# Side-chain swaps in a nanobody against the trigger factor PPIase domain

A lone arginine marks this site on the FKBP-type PPIase domain of Aquifex aeolicus trigger factor. It sits in a loop beside a patch of hydrophobic strand residues, with several acidic side chains farther out.

Target sequence: GDMLVVEYEVEEIGGEGEKVKQETSVILGQGMLRPEVEEALKGKKVGEEVELKELPLYDQEGKEVGKVNIKIKIKEIKKKVLP

Starting nanobody: EVQLLESGGGEVQPGGSLRLSCAASGFTLRNYIMSWYRQAPGKQREWVSTILNSGVTSYAESVKGRFTISRDNAKNTLYLQMSSLRAEDTAVYYCAAQRLLILYLNPLIEESYQYWGQGTLVTVKP

Computed backbone of the complex, before any changes:
């Protein structure tokens, strides 16, 4: 899969923490991403934004303990060639 | 420089109480999800409790009703109040912090925590 450089923000619903934009690289099709995130990023182009709302958080015993909103902007798309 | 420093460990009789502290420096604790983990000799490290940015708390079933996680954002400190202690609670206790990196399949697992303290030993006498 392609490598995407994305900028994203995460907001815990009900949280008071500061929102901070973060940049990271992700590789599609490797099974490491949340399914909702991977599906939302499929077929997107540089400059596109996706927003995912009310994604559940689960504790380590599988109980839902919260929800998050995520906004992701695609900055770059690269074909498996990294600097 | 980010640091987490645990304190408050020691020896206690069965049924006793201890309060652990984890002082954070180099970041604002309010902006992080905080957890306690513990590791008994010869065993894998296990999750104990988590407090989310929202203040929602969760606990491993083995400690529910006996331990209370809390934080004081003004003092930038995480706490674990332990009561009704048992011999099986003997372990090194670690505090851990993550900035939520939600793109992963299971963001609240042990591998998602970026910062760890060096641990404080709790010994519950037999």
């Amino acid at each position: 899969g392609d490598m995407l450089v994305v900028e994203y923000e995460v907001e815990e619903i009900g949280g008071e923490g500061e929102k901070v934009k973060q940049e990271t690289s992700v590789i599609l099709g490797q099974g490491m991403l949340r399914p909702e995130v991977e599906e939302a990023l499929k077929g997107k182009k540089v400059g596109e934004e996706v927003e995912l709302k009310e994604l559940p958080l689960y504790d380590q015993e599988g109980k839902e303990v919260g929800k998050v909103n995520i906004k992701i902007k695609i900055k770059e798309i690269k074909k498996k060639v990294l600097p | 420089e980010v640091q987490l420093l645990e304190s408050g460990g020691g020896e206690v009789q069965p049924g006793g109480s201890l309060r652990l502290s984890c002082a954070a420096s180099g970041f604002t604790l309010r902006n992080y999800i905080m957890s306690w983990y513990r590791q008994a000799p010869g065993k894998q490290r296990e999750w104990v409790s988590t407090i989310l940015n929202s203040g929602v708390t969760s606990y491993a079933e083995s400690v529910k009703g006996r331990f209370t996680i809390s934080r004081d954002n003004a003092k930038n400190t995480l706490y674990l109040q332990m009561s009704s202690l048992r011999a099986e609670d003997t372990a090194v206790y670690y505090c851990a912090a993550q900035r939520l990196l939600i793109l992963y399949l299971n963001p609240l697992i042990e591998e998602s925590y970026q910062y760890w303290g060096q641990g404080t030993l709790v010994t519950v006498k037999p």

All structures and outcomes here are computed predictions, with no affinity measurements behind them. Numbering is sequential along each chain and follows no antibody scheme.

At the start, the binder's CDR3 rests against target Y8, V10, L57 and I70 and pairs with the backbone of that arginine, R34. CDR2 meets target E12, D59 and V65, while framework residues face the target's D59–E61 loop. Each candidate is built on, and compared with, the best design so far: the incumbent.

## L52Y/L101S

This pair scores about level with the starting design, which stays the incumbent. In CDR2, tyrosine 52 keeps the leucine's contact with target V65 but trades E12 for L57. In CDR3, serine 101 hydrogen-bonds to target Y8, which the leucine only grazed. The rearranged contacts bring no apparent net benefit.

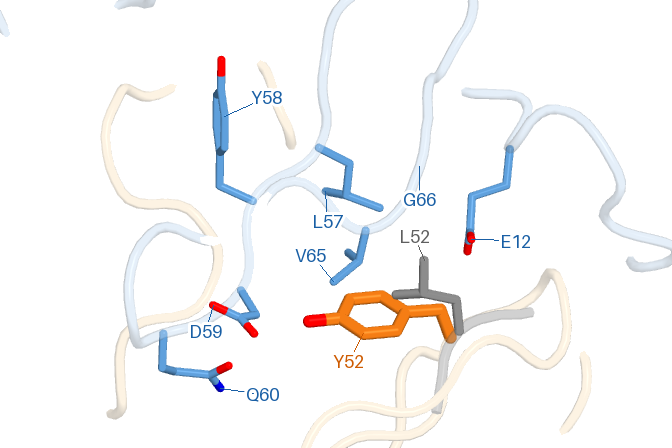
Binder swap L52Y, with the old side chain gray, the new one orange, and target residues including E12, L57 and V65 blue. Here and below, any dashes link polar atoms that lie close in one sampled model; the text goes by what most predictions agree on, which may be fewer bonds.

## S58V

With S58V, the modelled interface deteriorates sharply. The CDR2 serine lies against target D59, whereas the valine candidate cannot be placed reliably. A branched, nonpolar group may be a poor neighbor for that carboxylate, though there is no trustworthy pose to check.

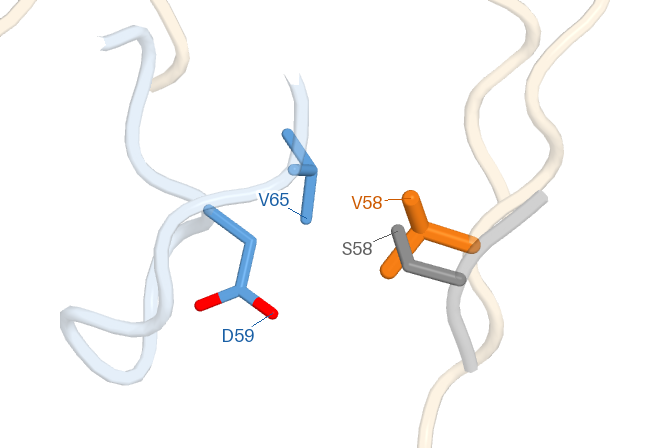
Binder swap S58V beside target D59 and V65.

## S58G/L108Y

This candidate scores far below the incumbent. Glycine removes the side chain next to target D59, and tyrosine enlarges a CDR3 residue whose backbone hydrogen-bonds to target Q60. No dependable binding mode emerges, and this comparison cannot divide the blame.

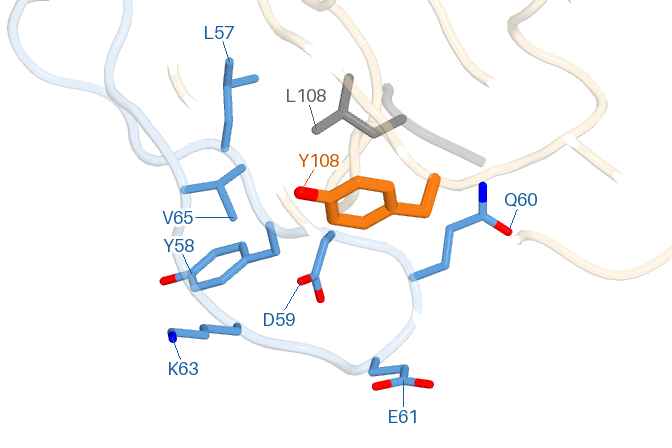
Binder swap L108Y, laid onto the incumbent's pose near target L57, Y58, D59 and Q60.

## S58M/I102Q

Together, these swaps are expected to hurt badly. Binder I102, in CDR3, normally nestles among target V10, R34, L57, V68 and I70. A glutamine amide would probably find few partners in that mostly greasy patch, but the new pose is uncertain and methionine 58 may contribute too.

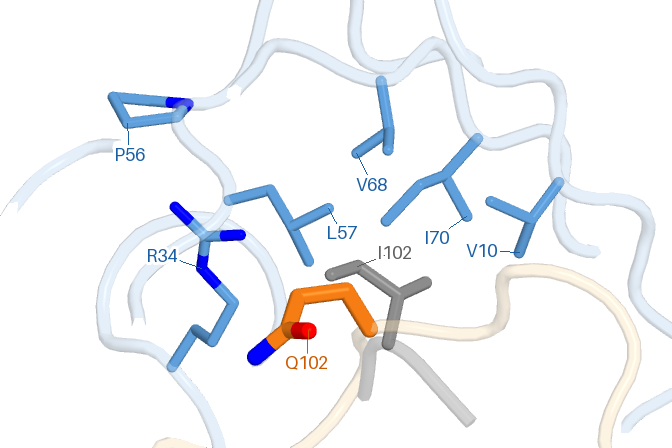
Binder swap I102Q among target V10, R34, L57, V68 and I70.

## S54D/S58N

The modelled interaction gets weaker with these two CDR2 swaps. Binder S54 hydrogen-bonds to target E12 and binder S58 touches target D59; where their replacements settle is unclear. Aspartate next to E12 would plausibly turn a hydrogen bond into repulsion, although its effect is not isolated.

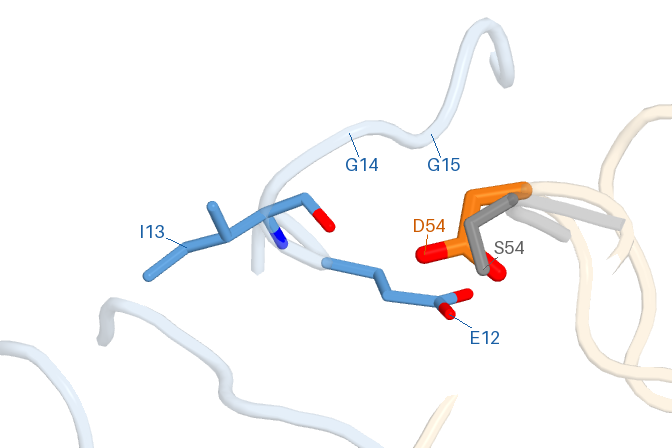
Binder swap S54D, overlaid on the incumbent's pose beside target E12 through G15.

## L108Y

On its own, L108Y scores below the incumbent. The leucine's backbone bonds to target Q60, while the tyrosine variant has no reliable placement, perhaps because the ring is too bulky there. The drop is smaller than with S58G/L108Y, suggesting that the glycine carries its own cost.

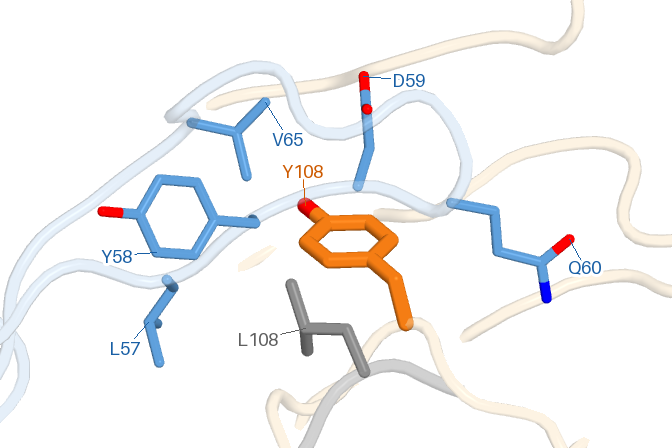
Binder swap L108Y near target L57 through Q60 and V65.

## I102V/L105K

The modelled interface improves with this CDR3 pair, which becomes the incumbent. Valine 102 keeps target V10 and I70, gives up the isoleucine's other packing, and gains a backbone hydrogen bond to target R34.

Lysine 105 retains the leucine's backbone pairing with target M32 and its contact with P35, adding packing on L33 and a hydrogen bond to the G31 backbone. Lysine may suit this loop because it offers both a hydrocarbon stem and a polar tip. Neither swap can be credited alone.

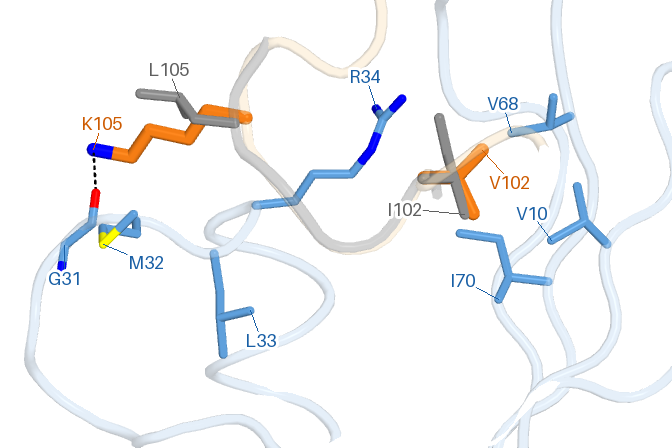
Binder swaps I102V/L105K with target V10, G31 through R34, V68 and I70.

## L100Y

L100Y scores above the incumbent and is carried forward. In the incumbent, this CDR3 leucine simply leans on target V10. Tyrosine keeps that contact, packs against and hydrogen-bonds to target E12, and makes backbone hydrogen bonds to target Y8 and Q22. The likely advantage is a ring that covers nonpolar surface while delivering a hydroxyl to its acidic edge.

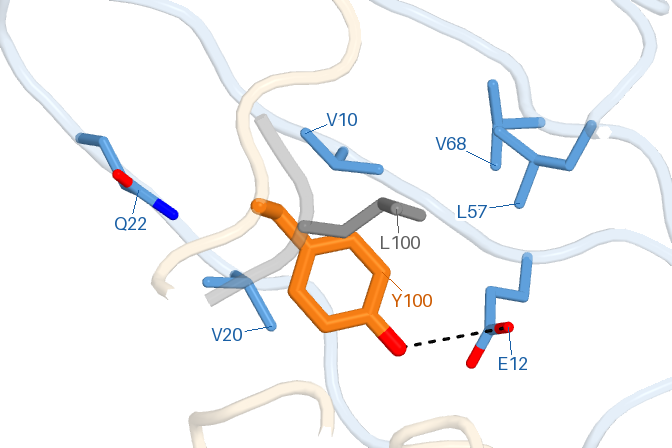
Binder swap L100Y near target V10, E12, V20 and Q22.

## R99K

R99K leaves the modelled interaction essentially unchanged and is not kept. Arginine and lysine both lie against target Q22, so either long, positive side chain seems adequate at this CDR3 position.

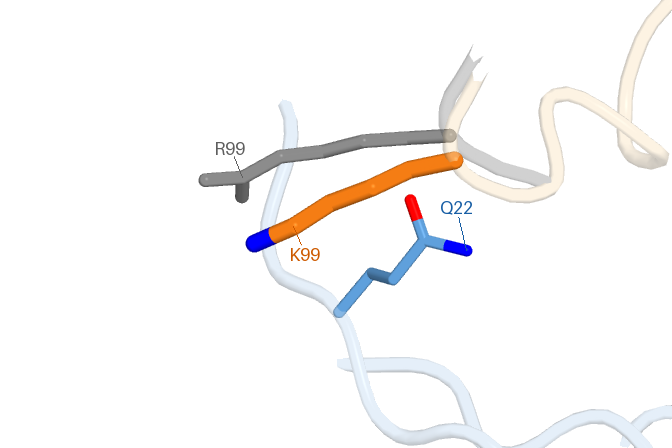
Binder swap R99K beside target Q22.

## N53L/L103F

This combination is expected to hurt. In CDR2, leucine 53 keeps the backbone bond to target E12 but exchanges a hydrogen bond to the E18 backbone for packing on V20. In CDR3, phenylalanine 103 still meets target Y8, R34 and V37, yet leaves I70 and I72 for T24, V26 and L33. The ring may fit the leucine's niche poorly, though either swap could be responsible.

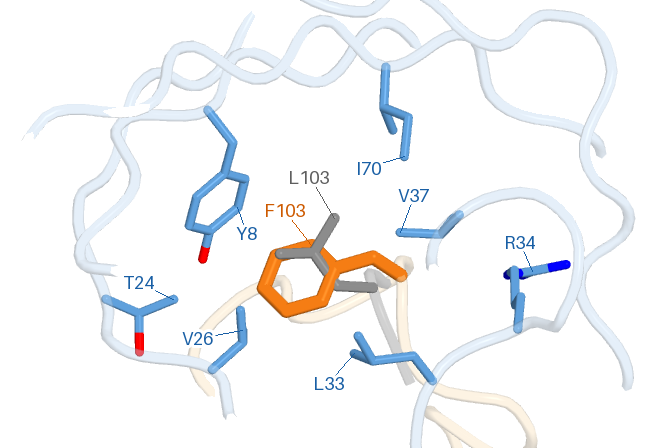
Binder swap L103F among target Y8, T24, V26, L33, V37 and I70.

## S58R

The S58R candidate scores far below the incumbent. Arginine keeps the serine's contacts with target D59 and V65 and even adds a salt bridge to D59. Elsewhere, however, binder W47 loses target D59 and E61, and binder E61 loses its backbone bond to target E61. The long side chain may be prying the framework off this loop, at a cost the salt bridge cannot repay.

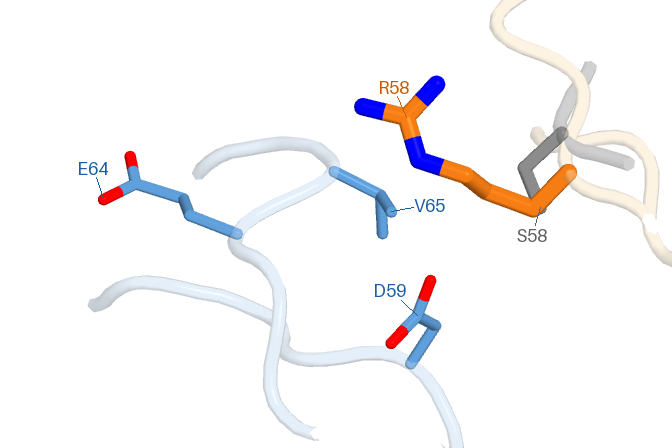
Binder swap S58R near target D59, E64 and V65.

## N53G/L101A

These swaps are expected to help, and both join the incumbent. Glycine 53 preserves the backbone bond to target E12 while dropping the asparagine's bond to E18. Alanine 101, like the leucine, hardly reaches target Y8. Binder K105 gains packing on target M32, and binder R30 loses a salt bridge to target E18.

These contacts do not readily explain the gain. Trimming side chains that contribute little may let the loops settle more comfortably.

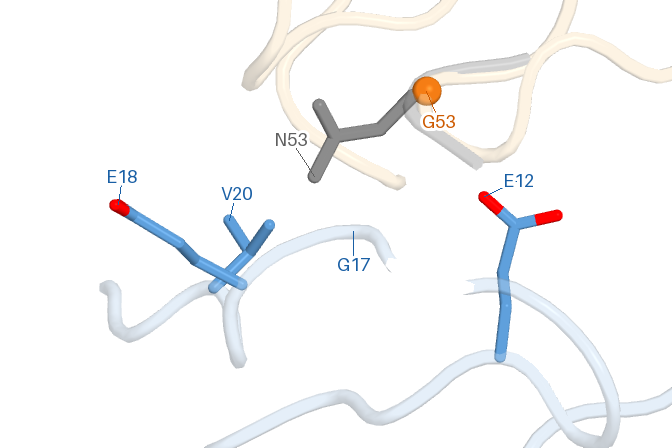
Binder swap N53G with target E12, G17, E18 and V20.

## L52H/L103Y

Here the modelled interaction gets much weaker. Binder L52 had covered target E12 and V65, and binder L103 had sat among target Y8, V37, I70 and I72. The candidate has no convincing pose. Burying a larger, hydroxyl-bearing ring at 103 is a plausible problem, but histidine 52 cannot be excluded.

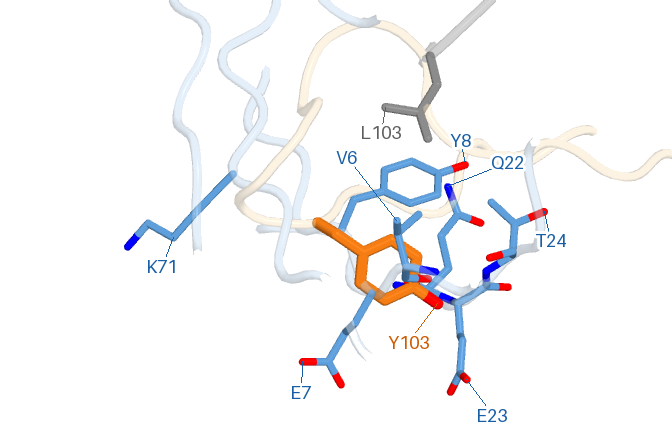
Binder swap L103Y, superimposed on the incumbent's pose near target V6, Y8, Q22 and T24.

## Y104H/L108V

The modelled interface deteriorates with this CDR3 pair. Tyrosine 104 rests on target M32 and L33, which histidine only brushes. Valine 108 skims the target's L57–Q60 stretch without the backbone bond to Q60. Both replacements may be too small to hold their partners.

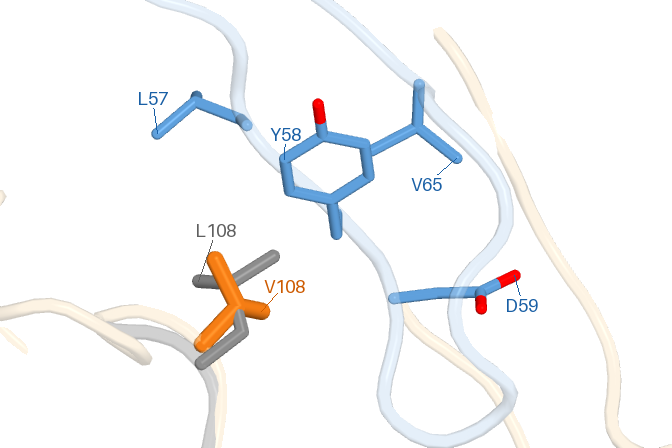
Binder swap L108V beside target L57, Y58, D59 and V65.

## S58R/L108M

This candidate scores below the incumbent. Where serine touched target D59, arginine 58 forms salt bridges to target D59 and E61, but also approaches the positive K63. Methionine 108 lies on target L57 and D59 and lacks the backbone bond to Q60. Binder Y37, W47 and E61 all lose contacts with this loop, again suggesting that the new charge pairs come at the framework's expense.

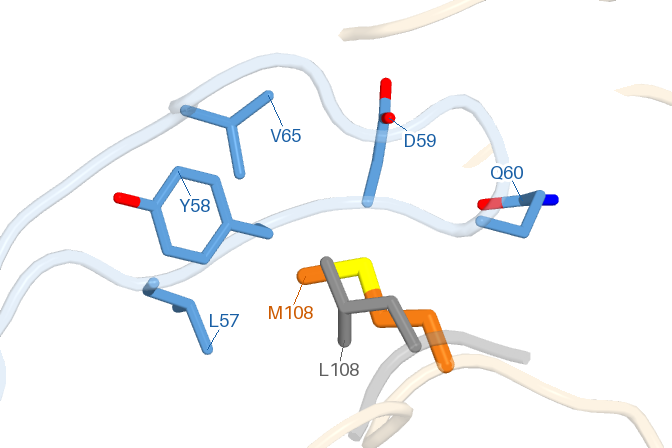
Binder swap L108M with target L57 through Q60 and V65.

## L108G

L108G is expected to hurt severely. The backbone bond to target Q60 disappears, and glycine makes no lasting contact. Binder Y100 also loses its backbone bond to target Y8, though it gains packing on L57. The leucine side chain may therefore help hold CDR3 in shape, a job that flexible glycine would do poorly.

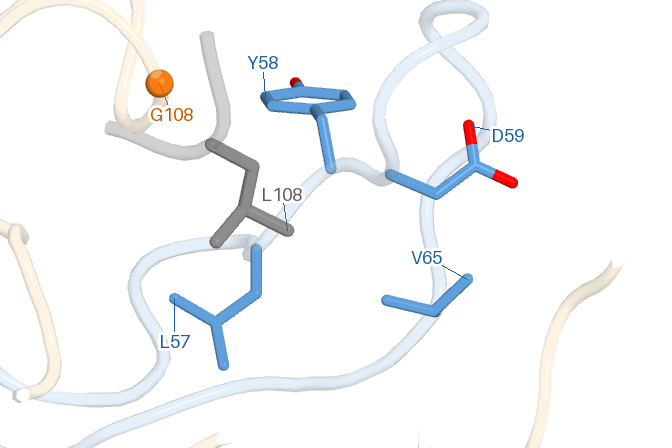
Binder swap L108G near target L57, Y58, D59 and V65.

## N31R

N31R scores about the same as the incumbent and is left behind. The CDR1 asparagine only grazes target E18 and V20, whereas arginine forms a salt bridge with E18, as binder R30 now does too. Meanwhile, CDR2 loses packing on target V65 and D59, so the gains and losses may cancel.

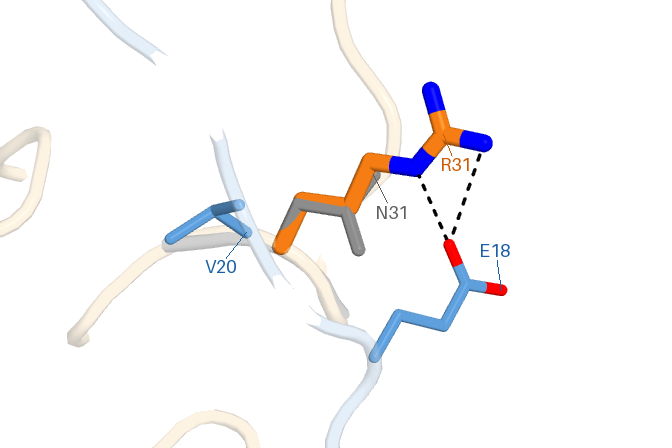
Binder swap N31R beside target E18 and V20.

## R99D/Y104L

A far weaker modelled interaction follows from these swaps. Aspartate 99 loses the arginine's hydrogen bonds to target Q22 and the K21 backbone. The pose shifts: position 104 leaves target M32 and L33, and its leucine takes up contacts with Y8, R34, I70 and I72 that binder L103 had made. Binder Y100 also loses its backbone bonds. CDR3 appears to slip out of register, though which swap drives this is unresolved.

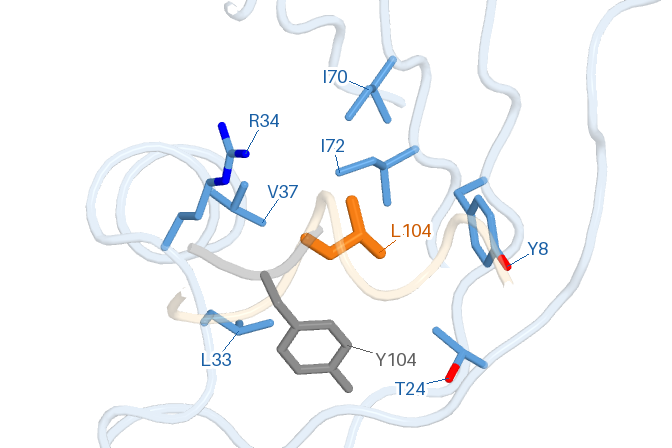
Binder swap Y104L among target Y8, L33, R34, I70 and I72.

## V102A/L108F

This pair scores below the incumbent. Alanine 102 keeps target V10, I70 and the bond to R34, but no longer reaches V68. Phenylalanine 108 retains the bond to target Q60 and adds packing on L57, Y58 and D59. Binder R99 and Y100 lose hydrogen bonds to target K21 and Y8, respectively, so underfilling one spot or crowding the other may disturb the loop.

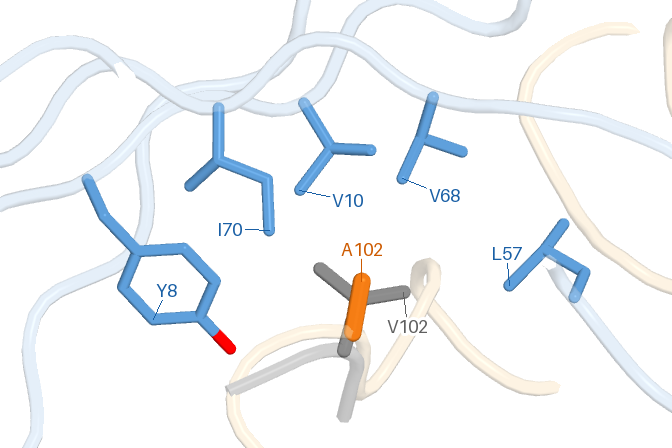
Binder swap V102A with target Y8, V10, L57, V68 and I70.

## N53G/L100Y/L101A/I102V/L105K

The best design of the series carries these five swaps. It scores far above the start, and its interface is predicted with confidence.

Final sequence: EVQLLESGGGEVQPGGSLRLSCAASGFTLRNYIMSWYRQAPGKQREWVSTILGSGVTSYAESVKGRFTISRDNAKNTLYLQMSSLRAEDTAVYYCAAQRYAVLYKNPLIEESYQYWGQGTLVTVKP

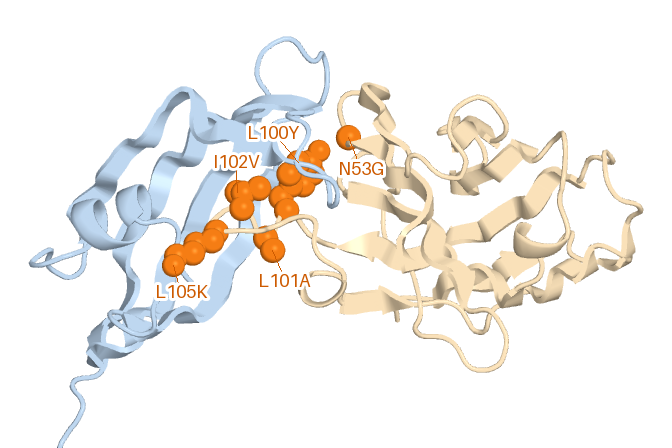
The whole final complex, with the target pale blue, the binder pale orange and side chains that differ from the start as orange spheres.

## What this target wants from a binder

The predictions favor a CDR3 that combines backbone hydrogen bonds with moderately sized aliphatic side chains. Binder V102 and L103 cover the target's Y8, V10, V37 and I70 patch while bonding to R34. Around them, the favored binder residues mix polar and nonpolar character: arginine or lysine at 99, tyrosine at 100 and 104, and lysine at 105. Among the retained swaps, only L100Y has its benefit isolated.

Small residues are favored at binder 53 and 101, at least together, as are serines at 54 and 58 beside the target's acids. Leucine is preferred at binder 108, where it joins framework Y37 and W47 in holding the target's D59–E61 loop.

The predictions argue against replacing binder S58 or L108. Less directly, since the evidence comes from paired swaps, they disfavor acids at 54 or 99, glutamine or alanine at 102, aromatics at 103, and smaller residues at 104. They also give no reward for an added salt bridge when existing framework or CDR2 contacts are lost along with it.